Side-chain variants of a minibinder against a NIPSNAP protein

The target is a NIPSNAP protein from Bacillales, modelled with this sequence: MIHELREYYVAPGKVAALHNQLEKLAMPLFKKHEIKVIGFWNTMIGENSNLIYICEFKDLSHYEKAWKSFINDPEWINGKTEYEKEGPLTVRIVSSVITPTSYSPLQ

The starting design is a minibinder of 67 residues: SEETPEEVAEQFIELYEEQPSLEARELAQVGIEIAARQDTPKSRKAVADARRRKRKTDAEEARKRAQ

Modelled complex:
């Protein structure tokens, strides 16, 4: 398996809206498009990323196909526009595609 | 599945150009990096093109935010 670490830097005053978008819009669509989420975390202490999550894919081919179908889904496109009608919810997103080491409990 | 990393990078940069967002921008960047790992003449050409287009779209989005 391969994983992706996604770091969201939340726009001022938008933390609650971002969580609502992730829970109500993104998570059902992740399931629809075969994007398995290992977990979502708030950054309690650390650098300025307010929220992180880790996705799991079989390989880069699965990664590419899944994100392509998700990002082109009209439900995502229209829902994101509605959630961001009063401005973007994030100011920065960072994506890192990562692989487990041999000693990682998650393989 | 049957698409090459170069073809997928092209599709992701097209999407970013058509509907700019931070999500599309990051997907375009990752797509470019996946294609770059192929390190063939075809992939290097596709990567160079996609990077130019991403910079252009980034600049356009920065101008919109400044307005």

The site on the target has a helical side, which includes L60, S61, Y63, E64, W67, K68, I71 and K80, and a strand side, which includes R6, Y8 and the stretch from V91 to S95, next to loop residue T90. The binder's first helix lies along the helical side, with V8, Q11, F12 and L15 facing it. Its second helix spans both: binder L22, E23 and E26 reach the strand side, while L27, V30 and I34 rest on the helical side.

All structures and outcomes here come from computation, and none has been measured. Each candidate is made from the working design, the best variant up to that point, and compared with it. Mutated positions always belong to the binder.

Candidate 1. The mutation is Q to S at position 11, in the first helix, where the glutamine lies against target K68 and hydrogen-bonds to it. The change is predicted to be beneficial. Serine keeps the bond to K68, adds one to target E64 and sits against that glutamate. Nearby, binder F12 moves from K68 toward target Y63, and binder E3 gives up its salt bridge with K68 and approaches E64. The shorter polar side chain probably lets the helix settle into a better position. S11 enters the working design.

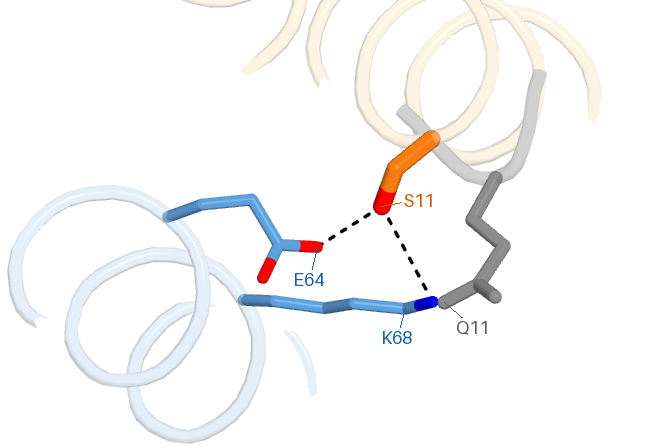
Q to S at position 11, with the old side chain in gray, the new one in orange, and target E64 and K68 in blue. Throughout, dashed lines are the polar contacts of just the one model drawn; some don't hold up in repeat predictions, and the text doesn't count them.

Candidate 2. Q to R at position 29 replaces a second-helix glutamine that makes no consistent contact with the target. This is predicted to be beneficial. Arginine forms a hydrogen bond to the backbone of target S95, although binder L22 loses touch with target R92. The likely advantage is reach, since arginine carries hydrogen-bond donors at the end of a long, flexible chain. R29 is carried forward with S11.

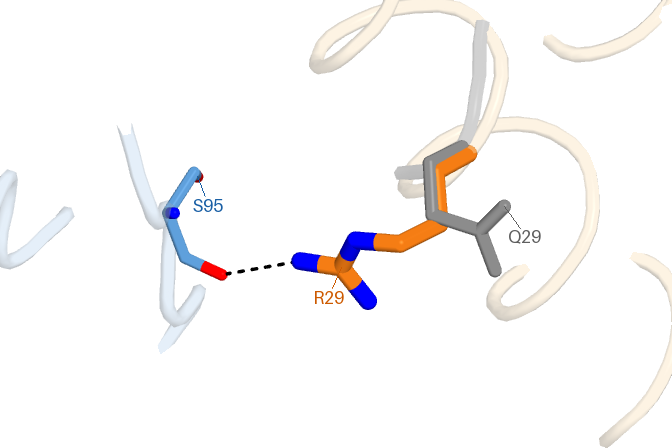
Q to R at position 29, shown with target S95.

Candidate 3. L to S at position 22 alters a second-helix leucine that rests on target T90 and V91. The mutation is predicted to be strongly deleterious. Serine touches only target I93. A small polar group presumably cannot cover the surface that leucine buries where the loop meets the strand, and L22 stays.

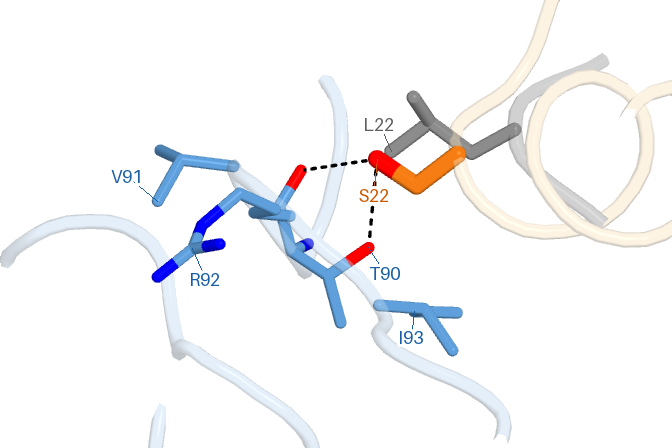
L to S at position 22, with target T90, V91, R92 and I93.

Candidate 4. Two mutations are made in the second helix, A to M at position 24 and E to L at position 26. The alanine only grazes target I71, whereas the glutamate lies along target I93, V94 and S95 and hydrogen-bonds to the S95 backbone. Together they are predicted to be strongly deleterious, and neither is kept. The binder can no longer be placed reliably on the target. Leucine's side chain cannot form a hydrogen bond, and methionine may crowd the interface, but the two effects cannot be separated.

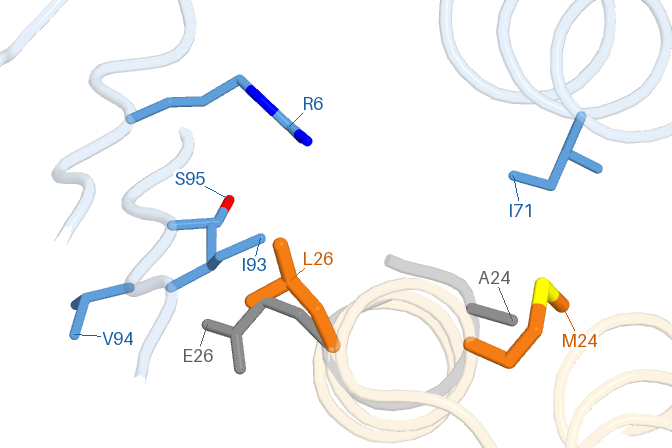
A to M at position 24 and E to L at position 26, with target I71, I93, V94 and S95.

Candidate 5. S to N at position 11 is combined with E to M at position 23. The serine hydrogen-bonds to target E64 and K68; the glutamate contacts target I93 and forms a salt bridge with K80. The pair is predicted to be deleterious and is set aside. Asparagine retains the bond to E64 but not to K68. Methionine turns toward target W67, F70 and I71, while binder L27 loses its contact with I71. The new nonpolar contacts apparently do not repay these losses, though either mutation could be responsible.

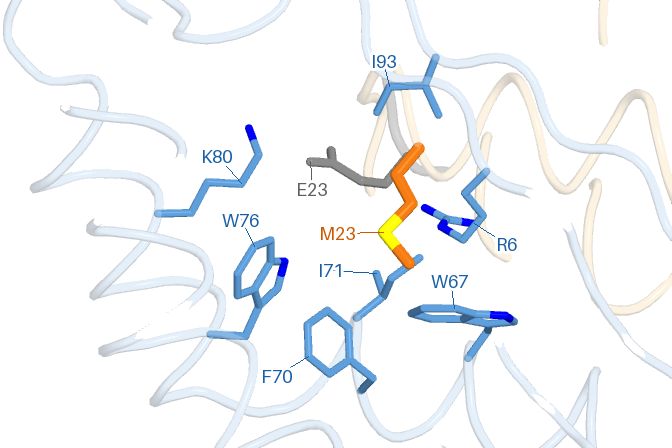
E to M at position 23, with target W67, F70, I71, K80 and I93.

Candidate 6. F to Y at position 12 adds a hydroxyl to a first-helix ring that sits against target Y63 and E64. The addition is predicted to be strongly deleterious. Tyrosine hydrogen-bonds to the E64 backbone and lies against target K68 instead of Y63. Binder E3 regains its salt bridge with K68, but binder S11 loses its bond to E64. Accommodating the hydroxyl seems to undo much of the arrangement seen in candidate 1, so a new hydrogen bond need not be a net gain. F12 remains.

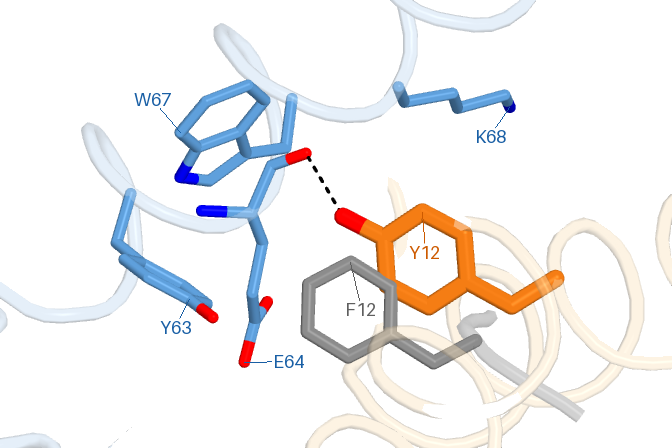
F to Y at position 12, with target Y63, E64, W67 and K68.

Candidate 7. E to D at position 26 shortens the glutamate that runs along target I93 to S95 and bonds to the S95 backbone. This is predicted to be deleterious, and E26 is retained. Aspartate preserves the backbone bond and adds another hydrogen bond to S95, but its packing is limited to I93 and V94, and its carboxylate lies near target E4. Repulsion between the acids and reduced coverage of the strand are plausible costs.

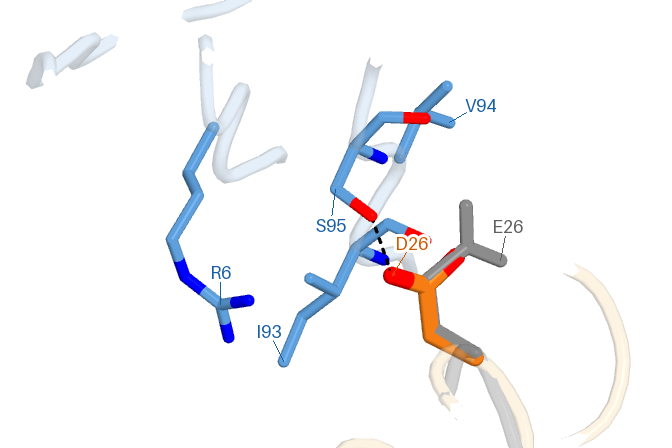
E to D at position 26, with target R6, I93, V94 and S95.

Candidate 8. F to H at position 12 accompanies R to E at position 29. The phenylalanine contacts target Y63 and E64, and the arginine bonds to the backbone of target S95. The combination is predicted to be strongly deleterious and is dropped. No dependable model of the complex emerges. Histidine is more polar than phenylalanine, and a charged glutamate cannot donate a hydrogen bond as arginine does, so either side of the interface may suffer.

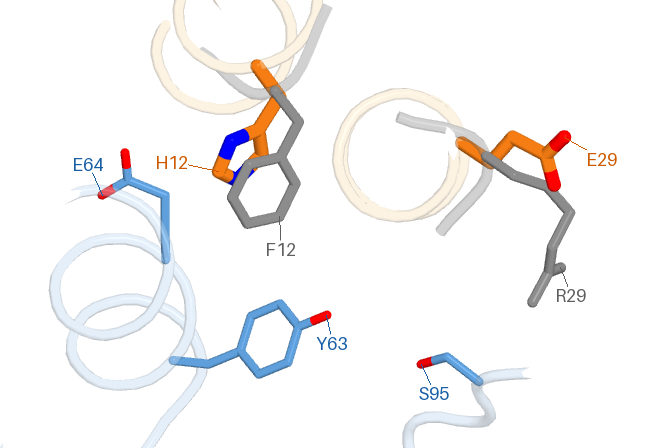
F to H at position 12 and R to E at position 29, with target Y63, E64 and S95.

Candidate 9. E to Q at position 23 removes the charge from the residue that pairs with target K80 and touches I93. The substitution is predicted to be deleterious. Glutamine has no salt bridge and makes only glancing contact with target R6, F70, I71, W76 and I93. Because the two side chains are nearly the same size, the comparison suggests that negative charge matters here. The working design is unchanged.

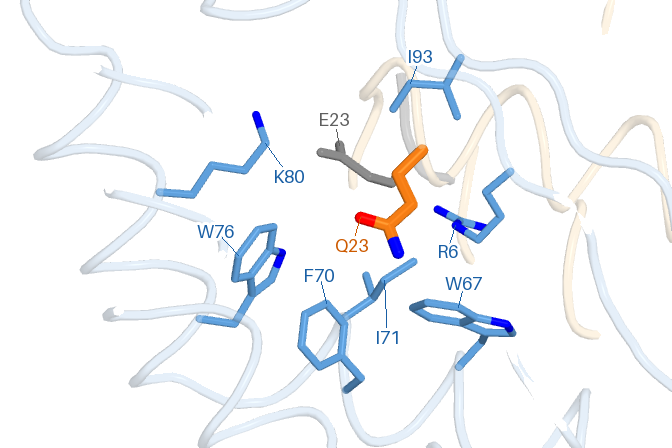
E to Q at position 23, with target R6, F70, I71, W76, K80 and I93.

Candidate 10. The first helix receives F to K at position 12 and L to Y at position 15. The phenylalanine lies against target Y63 and E64, and the leucine against target I71. These mutations are predicted to be strongly deleterious, and both are discarded. The binder's placement is too uncertain for new contacts to be assigned. A charge at one nonpolar contact or a bulkier ring at the other could disturb the helix's fit.

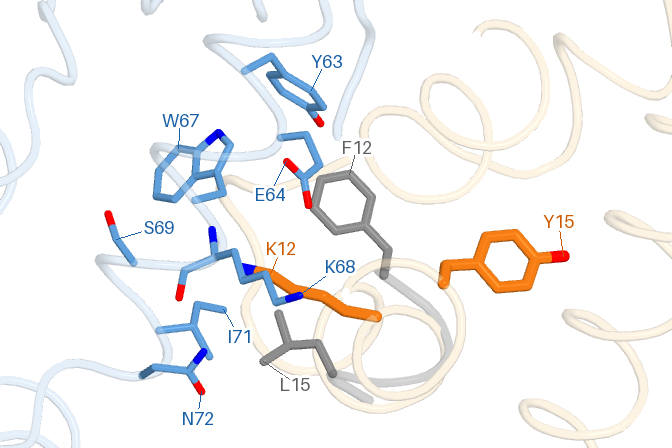
F to K at position 12 and L to Y at position 15, overlaid on the working design's pose, with target Y63, E64, K68 and I71.

Candidate 11. E to R at position 3 is paired with F to R at position 12. The glutamate, in a loop, makes a backbone hydrogen bond with target S61 and lies against the like-charged E64; the phenylalanine touches target Y63 and E64. The result is predicted to be strongly deleterious, with no well-defined bound arrangement, and neither arginine is adopted. Loss of the nonpolar residue at position 12 would fit candidates 8 and 10, but none of the three isolates it.

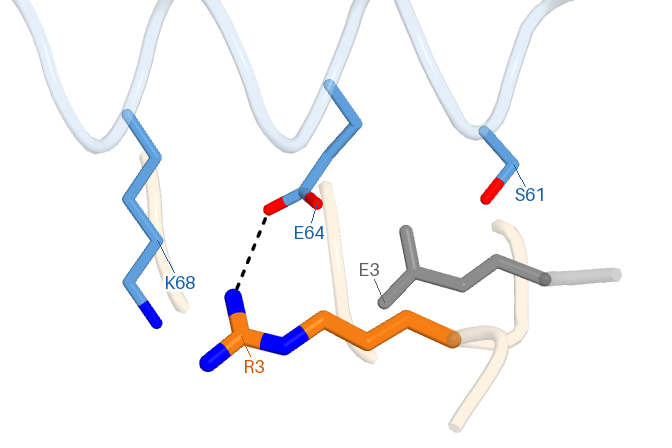
E to R at position 3, with target S61, E64 and K68.

Candidate 12. L to V at position 27 changes a second-helix leucine that rests on target W67 and I71. It is predicted to be strongly deleterious, so L27 stays. Valine touches the same two residues. Elsewhere, binder E3 and S11 lose their packing against target E64, and binder E23 gains contact with target W76. These shifts do not readily explain so large an effect. Valine is shorter and, being beta-branched, less suited to a helix, either of which may contribute.

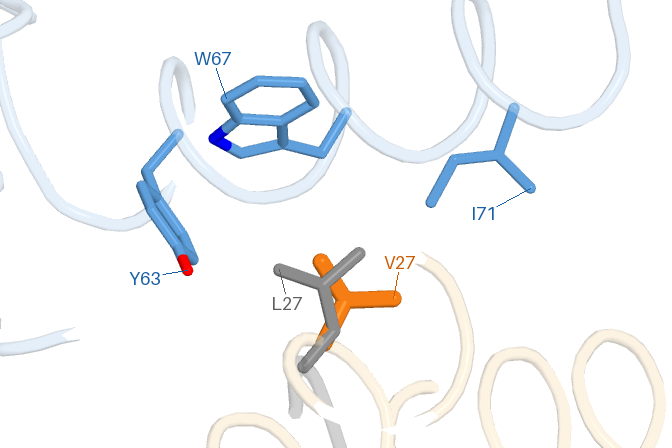
L to V at position 27, with target Y63, W67 and I71.

Candidate 13. E to R at position 26 reverses the charge of the residue that covers target I93 to S95 and bonds to the S95 backbone. The reversal is predicted to be strongly deleterious and is not kept. Arginine still touches I93 and S95, but lacks the hydrogen bond and comes near target R6. Binder L22 also loses its packing on target T90 and V91, as does binder E23 on target K80. Repulsion from R6 and the missing bond probably unsettle this end of the helix.

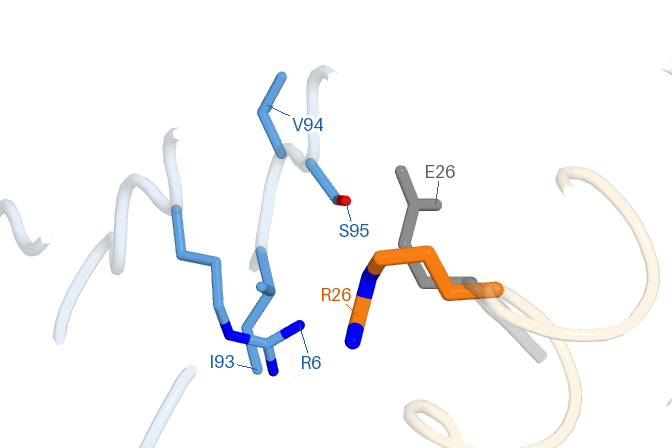
E to R at position 26, with target R6, I93, V94 and S95.

Candidate 14. R to Y at position 29 puts an aromatic ring in place of the arginine that bonds to the backbone of target S95. This is predicted to be strongly deleterious. Like the original glutamine, tyrosine finds no lasting contact with the target. Its rigid ring presumably cannot bring a donor to the strand as arginine can, and R29 is retained.

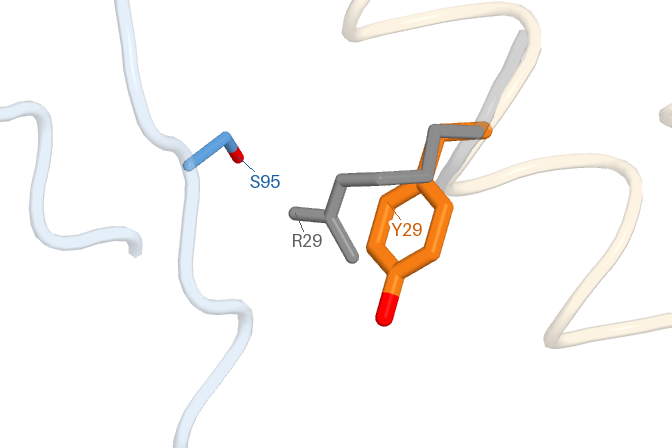
R to Y at position 29, shown with target S95.

Candidate 15. E to K at position 3 is combined with E to D at position 23. The first glutamate makes a backbone hydrogen bond with target S61 and sits beside target E64; the second touches target I93 and pairs with K80. Jointly, the mutations are predicted to be beneficial. Lysine keeps the backbone bond and replaces the like-charge contact at E64 with a salt bridge. Aspartate leaves K80 and I93 for a salt bridge with target R6, and binder L27 loses contact with target I71. Better charge pairing is the likely reason, although neither mutation can be credited alone. Both enter the working design.

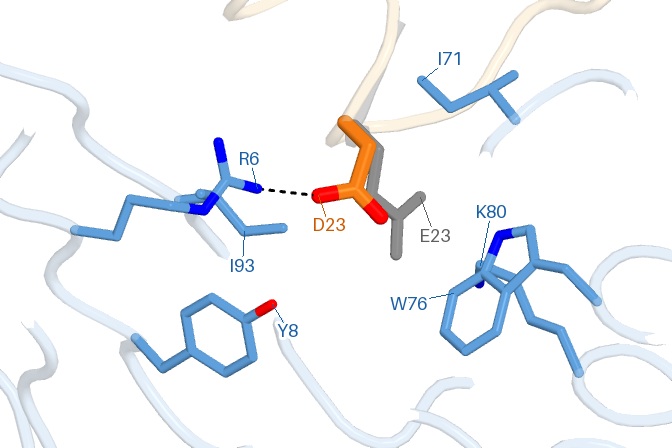
E to D at position 23, with target R6, Y8, K80 and I93.

Candidate 16. F to L at position 12 exchanges the ring that contacts target Y63 and E64 for an aliphatic side chain. The exchange is predicted to be neutral. Leucine touches E64 but not Y63, while binder L15 gains contact with target K68. Nonpolar character therefore seems to matter more here than aromaticity. With no clear gain, F12 stays.

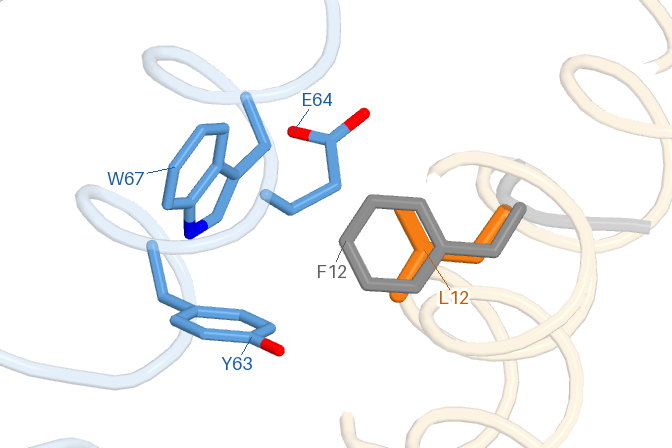
F to L at position 12, with target Y63, E64 and W67.

The best design of the series is candidate 15, which carries K3, S11, D23 and R29. Relative to the starting design, these four mutations together are predicted to be strongly beneficial, and the interface is modelled with confidence.

Its sequence is: SEKTPEEVAESFIELYEEQPSLDARELARVGIEIAARQDTPKSRKAVADARRRKRKTDAEEARKRAQ

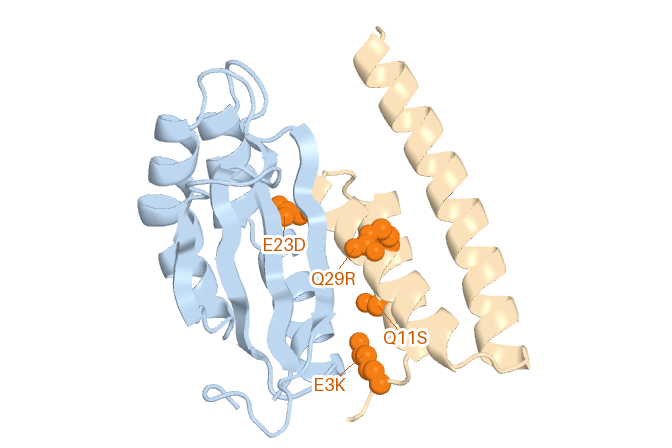
The whole final complex, with the target in pale blue, the binder in pale orange and the side chains that differ from the start as orange spheres.

Against this target, the predictions favor nonpolar contacts flanked by well-matched polar ones. Binder L22 covers target T90, V91 and I93, and binder L27 covers Y63 and W67; serine at the first or valine at the second is strongly disfavored. Position 12 suits phenylalanine or leucine, whereas every candidate with a more polar residue there fares much worse, although only tyrosine is tested alone. Binder V8, L15, V30 and I34 complete the modelled packing, but their individual importance is untested.

On the strand side, the predictions favor glutamate at position 26 and arginine at position 29, both bonding to the backbone of target S95, and an acid at position 23 that can pair with target R6 or K80. On the helical side, they favor a small hydrogen-bonding serine at position 11 and, at least alongside D23, a lysine at position 3 facing target E64. They argue against shortening or reversing the charge of E26, neutralizing position 23, or replacing R29 with a side chain that does not reach the strand.